The target is a DUF4265 domain-containing protein from Spongiibacteraceae, and the sequence shown may be a single domain of it. Its binding site is built largely from β-strands and loops, with aromatic side chains set among polar and charged ones.

Target sequence: MSSDDFSATETRIELLAGIHPSNRQPIFEQVLVTPTDTEDQYKLLKSPLFVRGVAAQDVVSLQKASRGRFDVVSRSGVLALRVFFKSPDPDLETQLSAEMEKLGGSLDIQSERALAYSIHFGVGFSSIEGLISQWIGDKQVQWNYGNVYDPKTGEPLNWWQDMLNA

Starting design, an 81-residue minibinder: DEEEVRELAPYFLPAYRDLLADGIISVSNPGPDPDSPPGTVSTFTSFDFAYSLAKDFLQSRRFGRRAFFRFYFRRRFRRRA

In silico complex, binder last:
């Protein structure tokens, strides 16, 4: 198989994860992507840990005027799910990751105290929420979805409702 | 609520520091603190980021849960005896 059959390469781009409100210093996250056939558009290969409003397999278009800012061009139906531990808990990490894999999800970013998962919304929000609640119980763990609400307004994005009607 | 944000910050500060050291996140550094060498990431920035992330978690859980429960209850929650 020649190298010409490999149509996409992995690369990292910087996406804006936040702006500090008092000193206005931008914070960027390195996000694993592959270029599309459209210049300035990239498909995310992994769900980000800090960048909000986007998940793995979404396509984004970089804004030319502002470093790291982007628009979502298309949504894949993947939910980005972020988990933060107050202290490292590798046994819980292993258990959560195994359960997410059973539902077709994947562990996209792993660090000692932070995890990012990808899982398709078709699994069902109640099933995902029930699984996470079962395993974290009353432990010192915080989690949320990264791409359910608009980062600017805080309102639900509701893209999953549009996909159900398709 | 300021107390809820303060309770969440310890979940994010250590992760922020680890991820910064690992190069997964980076901070632009053109606004110097007069007391810091050029290129230094200030500790004030990491505390403020953790507080901002804590507010994001609190707000997103509130909105997400309301959306889930309304959608979920319309479809599923008619199984009471």
């Amino acid at each position: 198989m020649s190298s010409d059959d490999f149509s996409a390469t992995e690369t990292r781009i910087e996406l804006l994860a936040g702006i500090h409100p008092s000193n206005r210093q931008p914070i960027f996250e390195q996000v694993l992507v592959t270029p599309t056939d459209t210049e300035d558009q990239y498909k995310l290969l992994k769900s980000p840990l800090f960048v909000r409003g986007v998940a793995a397999q979404d396509v984004v278009s970089l804004q030319k005027a502002s470093r790291g800012r982007f628009d979502v061009v298309s949504r894949s139906g993947v939910l980005a799910l972020r988990v933060f531990f107050k202290s490292p808990d590798p046994d819980l990490e292993t258990q959560l990751s195994a359960e997410m894999e059973k539902l077709g999800g994947s562990l996209d970013i792993q660090s000692e105290r932070a995890l990012a998962y990808s899982i398709h919304f078709g699994v069902g929000f109640s099933s995902i929420e029930g699984l996470i609640s079962q395993w974290i119980g009353d432990k010192q763990v915080q989690w949320n979805y990264g791409n359910v609400y608009d980062p600017k307004t805080g309102e639900p994005l509701n893209w999953w409702q549009d996909m159900l009607n398709a | 609520d300021e107390e809820e944000v303060r309770e969440l910050a310890p979940y994010f500060l250590p992760a922020y520091r680890d991820l910064l050291a690992d190069g997964i996140i980076s901070v632009s550094n053109p606004g110097p603190d007069p007391d810091s060498p050029p290129g230094t990431v200030s500790t004030f920035t990491s505390f403020d980021f953790a507080y901002s992330l804590a507010k994001d978690f609190l707000q997103s859980r509130r909105f997400g849960r309301r959306a889930f429960f309304r959608f979920y209850f319309r479809r599923r929650f008619r199984r009471r005896a």

The binder lays two helices and a short strand across the site. Each trial makes substitutions in the baseline, the best binder so far. All structures, and all judgments of whether binding rises, falls or holds, are computed rather than measured.

## Trial 1: F49Y

Binder F49, in the second helix, rests against target I27 and F50. F49Y is predicted to be neutral for binding and is not kept. The tyrosine gains a hydrogen bond to the backbone of target A17 but leaves F50, and the binder moves, losing the salt bridge from its D56 to target R82. Gains and losses plausibly cancel.

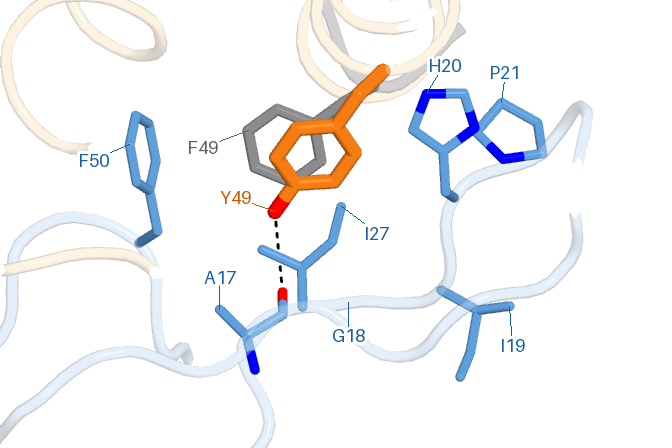
F49Y near target A17, I27 and F50, with the old side chain gray, the new one orange and target residues blue. These views use one predicted model apiece and draw its polar contacts as dashes; the text follows the consensus of the predictions, so the two can differ.

## Trial 2: Y11S, D56R, F68W

Binder Y11 lies against target K86 and Q140 to Q142, D56 forms salt bridges with target R52 and R82, and F68 meets target F125. If tested, this variant should come out behind the baseline, so it is dropped. It cannot be placed reliably on the target. Losing the tyrosine ring and setting arginine against arginines are both plausible liabilities.

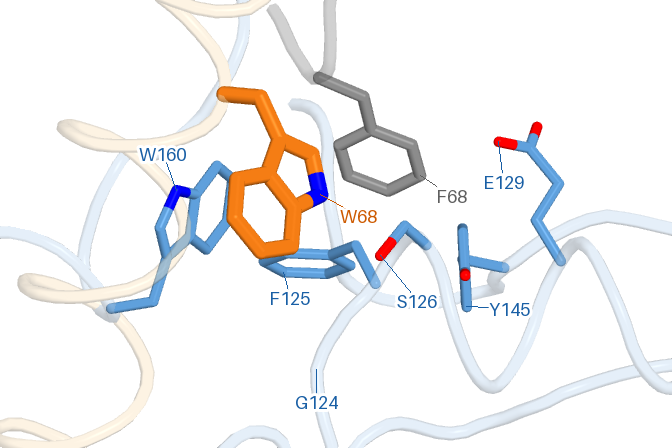
F68W near target F125, S126 and W160, with the variant laid onto the earlier design's pose.

## Trial 3: I24R, T45D, A81R

Binder I24, just before the strand, makes a backbone hydrogen bond with target Q30. T45 touches target H20, and terminal A81 has no lasting partner. The substitutions seem favorable to predicted binding, and all enter the baseline. R24 keeps the backbone pairing and also bonds to the backbone of target Q110, D45 bonds to H20 through its own backbone, and R81 stays free. Either new bond could contribute.

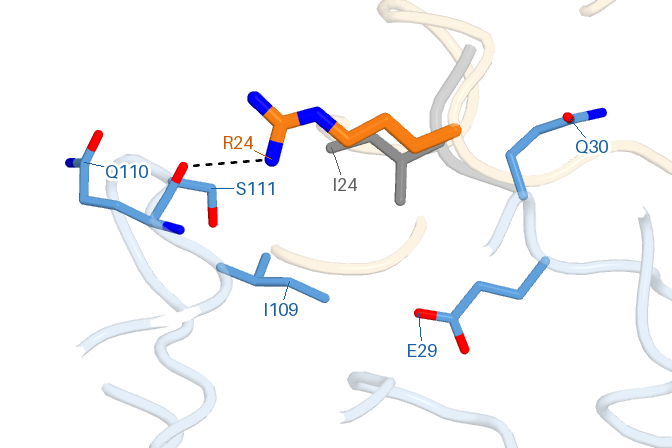
I24R near target Q30, I109 and Q110.

## Trial 4: A15V, I25R, N29R

Binder A15 touches target F84, I25 sits against target F28, E29 and F50, and N29 meets target Q25. The variant is predicted to bind much worse and is discarded. Its position on the target is uncertain. A charge at the largely nonpolar contact of position 25 is a reasonable suspect, though untested alone.

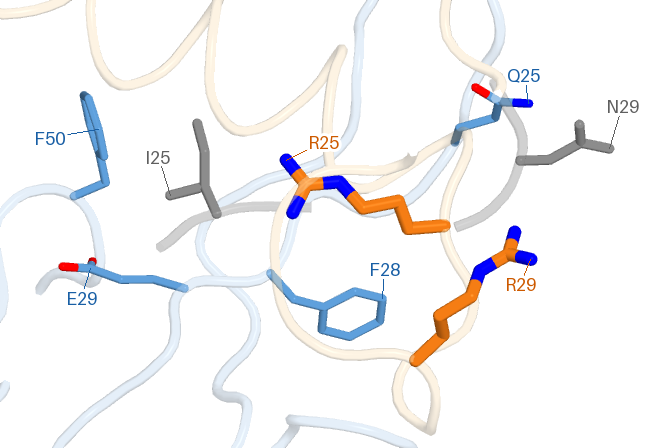
I25R and N29R near target Q25, F28 and F50, with the variant laid onto the earlier design's pose.

## Trial 5: P10Q, Y16P, I25V

In the binder's first helix, P10 grazes target K86 and Y16 grazes target F50, while strand residue I25 contacts target F28, E29 and F50. The combination is computed to be unfavorable for binding and is set aside. No dependable complex emerges. Proline may disrupt the helix, and valine may be too short to cover F50.

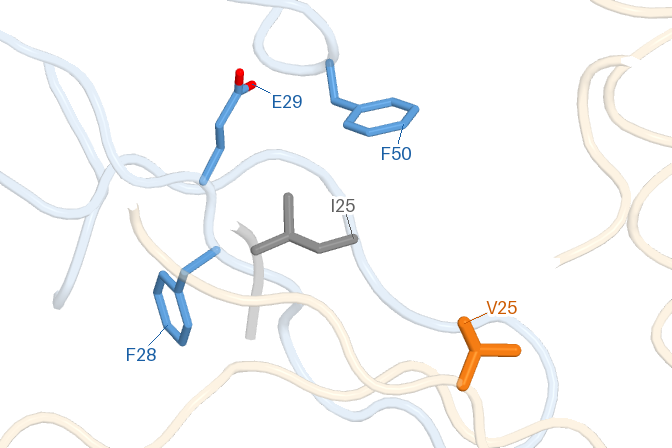
I25V near target F28, E29 and F50, with the variant laid onto the earlier design's pose.

## Trial 6: R24W, F57Y

Binder R24 bonds to target Q30 and Q110, and F57 lies across target Q142, W143 and N144. This pair is expected to finish behind the baseline and is not adopted. The modelled placement is unreliable. Tryptophan may be unable to reproduce arginine's bond to Q110, or the added hydroxyl may fit poorly at 57.

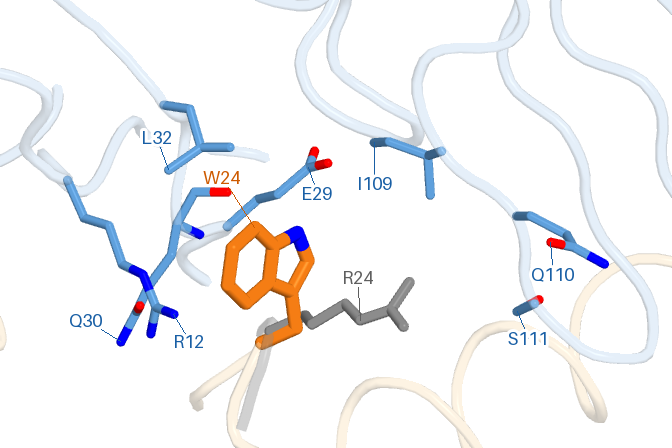
R24W near target Q30, I109 and Q110.

## Trial 7: I25L, S26T, S28A, S60D

Binder I25 contacts target F28, E29 and F50, while S26 and S28 pair with the backbones of target F28 and P26. S60 touches target Y149. In the model these substitutions appear favorable to binding, and all are carried forward. The backbone pairing survives, L25 stays on F50, A28 picks up the contact with F28, and D60 hydrogen-bonds to target N144. Better fit along the strand and the added bond may both help.

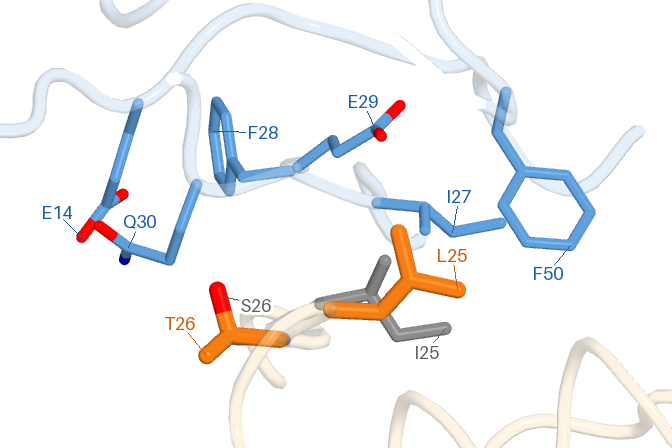
I25L and S26T near target F28, E29, Q30 and F50.

## Trial 8: Q59R, Y72W, R75N

Along the binder's second helix, Q59 brushes target Y149 and G154, Y72 touches target L164, and R75 touches target Q161. The variant is predicted to bind about equally well, and the baseline stands. R59 bonds to the backbone of target T153, but W72 loses contact, N75 nearly does, and binder D60 releases target N144. This looks like an even trade.

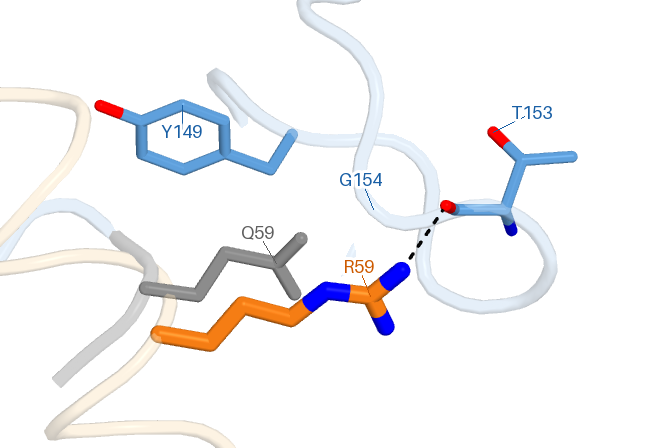
Q59R near target Y149, T153 and G154.

## Trial 9: R24E

Binder R24 pairs with target Q30 through its backbone and also bonds to the backbone of target Q110. R24E is predicted to be unfavorable for binding, so arginine stays. Glutamate preserves the pairing and forms a salt bridge with target R12, but the Q110 bond disappears, as does the bond from binder D60 to target N144. Glutamate cannot donate to a backbone carbonyl, and its salt bridge apparently does not repay the losses.

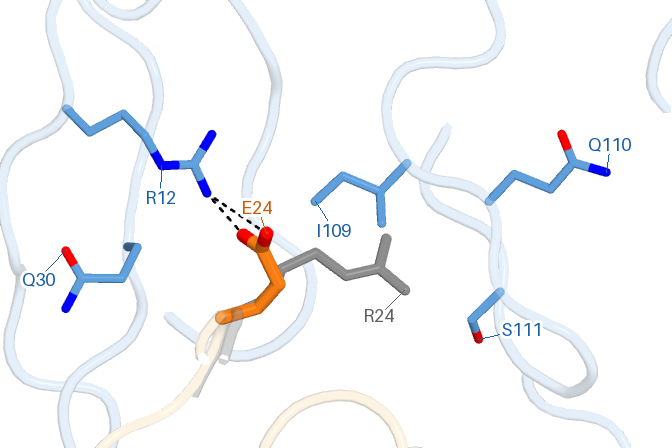
R24E near target R12, Q30 and Q110.

## Trial 10: P10Y, Y11R, Q59W

Binder Y11 nestles against target F84, K86 and Q140 to Q142. P10 only skims target K86, and Q59 skims target Y149 and G154. If tested, the variant should fall far behind the baseline, and it is dropped. The model finds no settled placement. Replacing a well-seated ring with a positive charge beside K86 is a likely cost, though the two new aromatics may share responsibility.

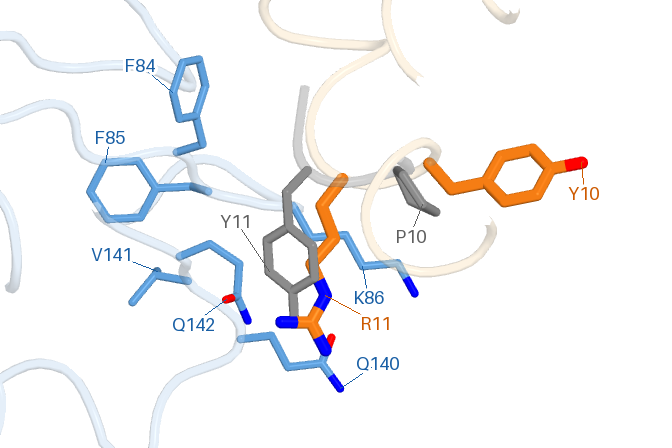
Y11R and P10Y near target F84, K86 and Q142.

## Trial 11: F49H

Binder F49 now leans on target I27. F49H seems favorable to predicted binding and joins the baseline. Histidine retains I27 and adds contact with target H20. The first helix also adjusts, bonding through the backbone of binder A15 to target E112, while A15 leaves target F84 and binder D18 loses its salt bridge to target R113. A compact polar ring may suit this partly polar spot better than phenylalanine or the longer tyrosine.

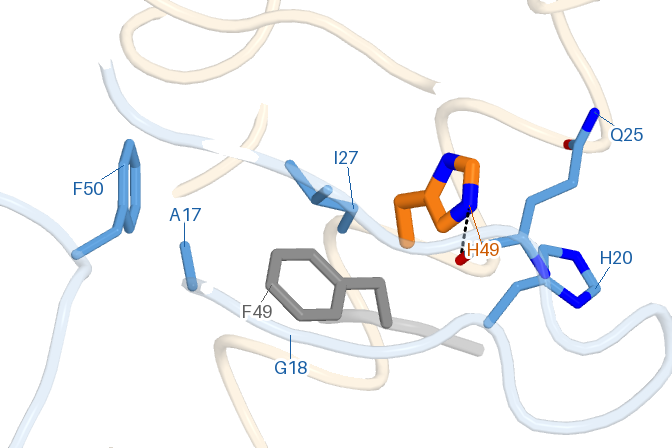
F49H near target H20, Q25 and I27.

## Trial 12: A15I, G64R

Binder A15 and G64 make backbone hydrogen bonds to target E112 and Y149, respectively. The variant is predicted to bind better, and both substitutions are kept. The binder repositions, with I15 against target F50, F84 and R113 and R64 against target W143. Binder D18 regains its salt bridge, and binder F63 reaches target F125. Both larger side chains probably cover surface that alanine and glycine leave open.

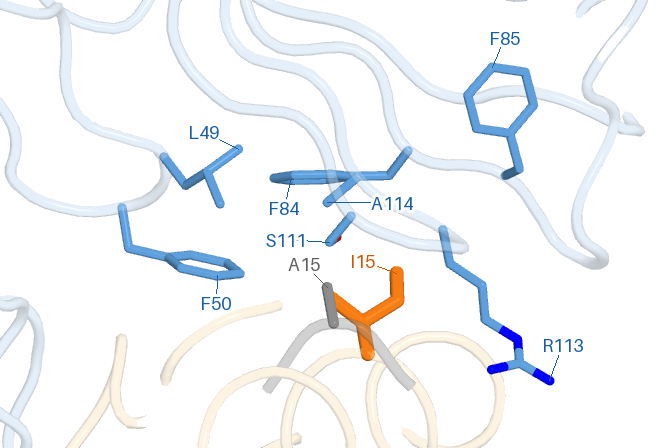
A15I near target F50, F84 and R113.

## Trial 13: R24G, S52E, R61F

Binder R24 bonds to target Q30 and Q110, S52 to the backbone of target I19, and R61 to target Q142. The set is computed to be strongly unfavorable for binding and is discarded. No trustworthy complex results. Each substitution removes a side chain able to donate a hydrogen bond, so any of them could be costly.

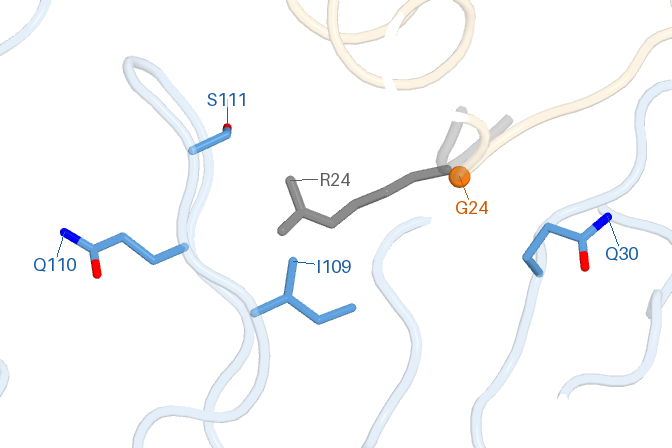
R24G near target Q30, I109 and Q110.

## Trial 14: Y11F, I15L, V27I

Binder Y11 touches target K86, I15 sits against target F50, F84 and R113, and V27 meets target Q25. The variant is expected to land far behind the baseline and is not retained. Yet F11 contacts target F84 to K86, Q140 and Q142, L15 keeps isoleucine's partners and adds target A114, and the new isoleucine meets target I27. Binder A28 loses target F28, but the contacts do not explain so large a drop.

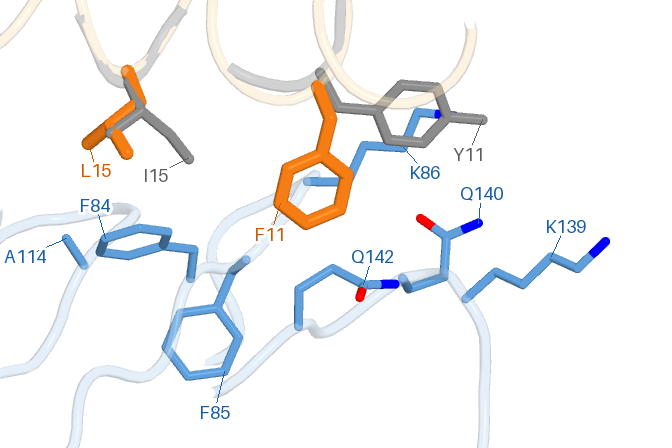
Y11F and I15L near target F84, K86, A114 and Q142.

## Trial 15: D56H, Q59E, R62Y, F63H

Binder D56 forms a salt bridge with target R52. Q59 lightly touches target R52 and Y149, and R62 brushes Y149. F63 sits among target F125, Y145, V148, Y149 and W160. Together the substitutions appear unfavorable to predicted binding, and none is kept. E59 takes over the salt bridge, H56 bonds to the backbone of target A17, and Y62 loses contact. H63 retains only Y149, so vacating the aromatic pocket is the likeliest cost.

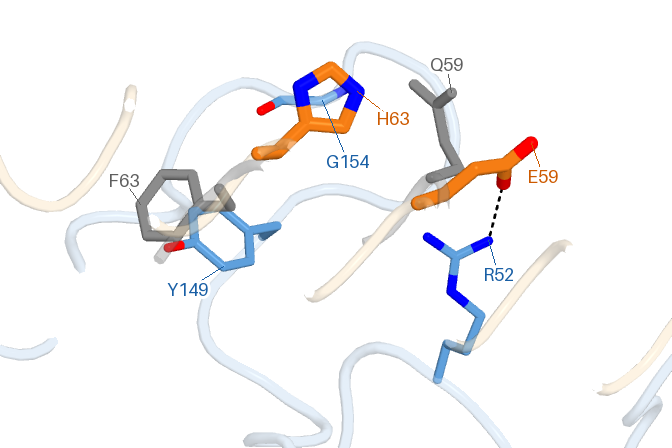
F63H and Q59E near target R52 and Y149, with the old binder laid onto the new pose.

## Trial 16: R76L, R78G

Binder R76 and R78, near the end of the second helix, have no lasting contact with the target. The variant is predicted to bind about equally well, leaving the baseline unchanged. Neither new residue engages the target, which probably explains the indifference despite minor new contacts elsewhere.

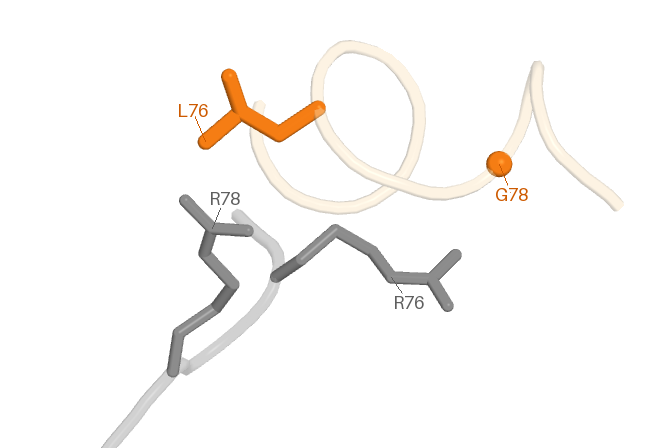
R76L and R78G, with the old binder laid onto the new pose and no target residue close enough to draw.

## Trial 17: D48G, R64L, R76L

Binder D48 rests on target H20 and R64 on target W143, while R76 has no regular partner. The combination is predicted to be favorable for binding and becomes the baseline. L64 contacts target E129, W143 and Y145, G48 only grazes target H20 and P21, and L76 remains free. Binder Y11 gains hydrogen bonds to the backbone of target F84 and K86. Leucine's fit against the aromatic rings is an appealing explanation, but it is not isolated.

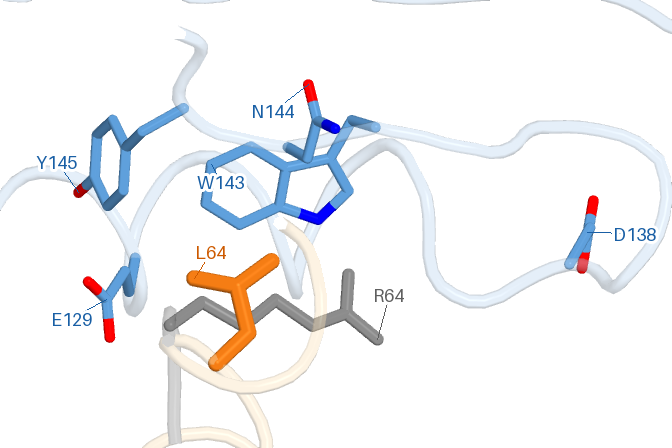
R64L near target E129, W143 and Y145.

## Trial 18: L53F, F69S

Binder L53 lies against target I27 and F50, whereas F69 makes no sustained target contact. If tested, this pair should come out behind the baseline, so it is dropped. F53 trades I27 for target F84, and S69 stays free. Binder F12 and L19 lose contact with target F50 and L49, respectively, suggesting that the larger ring crowds the hydrophobic cluster.

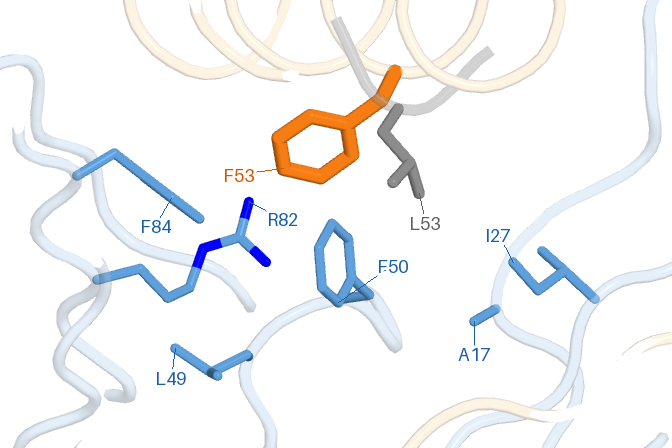
L53F near target I27, F50 and F84.

## The resulting design

The best design is that of trial 17, carrying the substitutions accumulated in trials 3, 7, 11, 12 and 17. It is predicted to bind far better than the starting design, with a confidently modelled interface.

Final sequence: DEEEVRELAPYFLPIYRDLLADGRLTVANPGPDPDSPPGTVSTFDSFGHAYSLAKDFLQDRRFLRRAFFRFYFRRLFRRRR

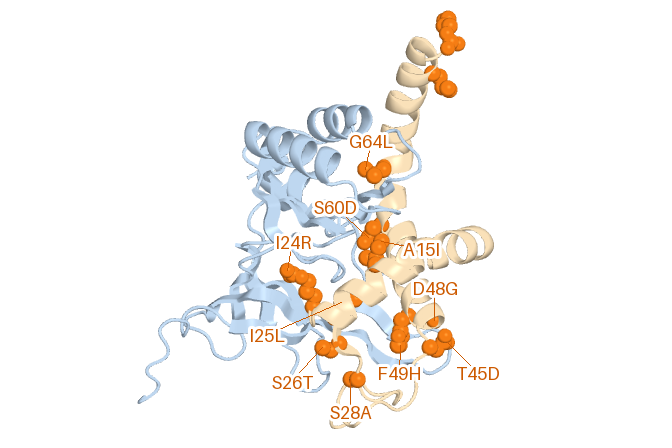
The final complex, with the target pale blue, the binder pale orange and side chains that differ from the start as orange spheres.

## What the target wants

The predictions favor nonpolar cover for two patches. Around target L49, F50 and F84, the binder supplies F12, I15, L19, L25, L53 and F57. Around target F125, W143, Y145 and W160, it supplies phenylalanine at 63 and leucine at 64.

The favored polar contacts often involve the target's backbone. Binder residues 24 to 28 pair with target P26, F28 and Q30, while binder Y11 bonds to the backbone around target F84, K86 and Q142. Arginine is preferred to glutamate at 24, and histidine to phenylalanine or tyrosine at 49. Aspartates complement the target's arginines, with binder D18 facing R113 and binder D56 and D60 facing R52. Binder S52 and R61 add hydrogen bonds to target I19 and Q142.

The predictions argue against replacing Y11, putting charge at 25, introducing proline at 16, enlarging L53 or making F63 polar. These cautions come from combined substitutions and remain inferences. Positions 76 and 78 appear tolerant, while at the interface a new hydrogen bond or salt bridge may bring no predicted gain if established contacts are lost with it.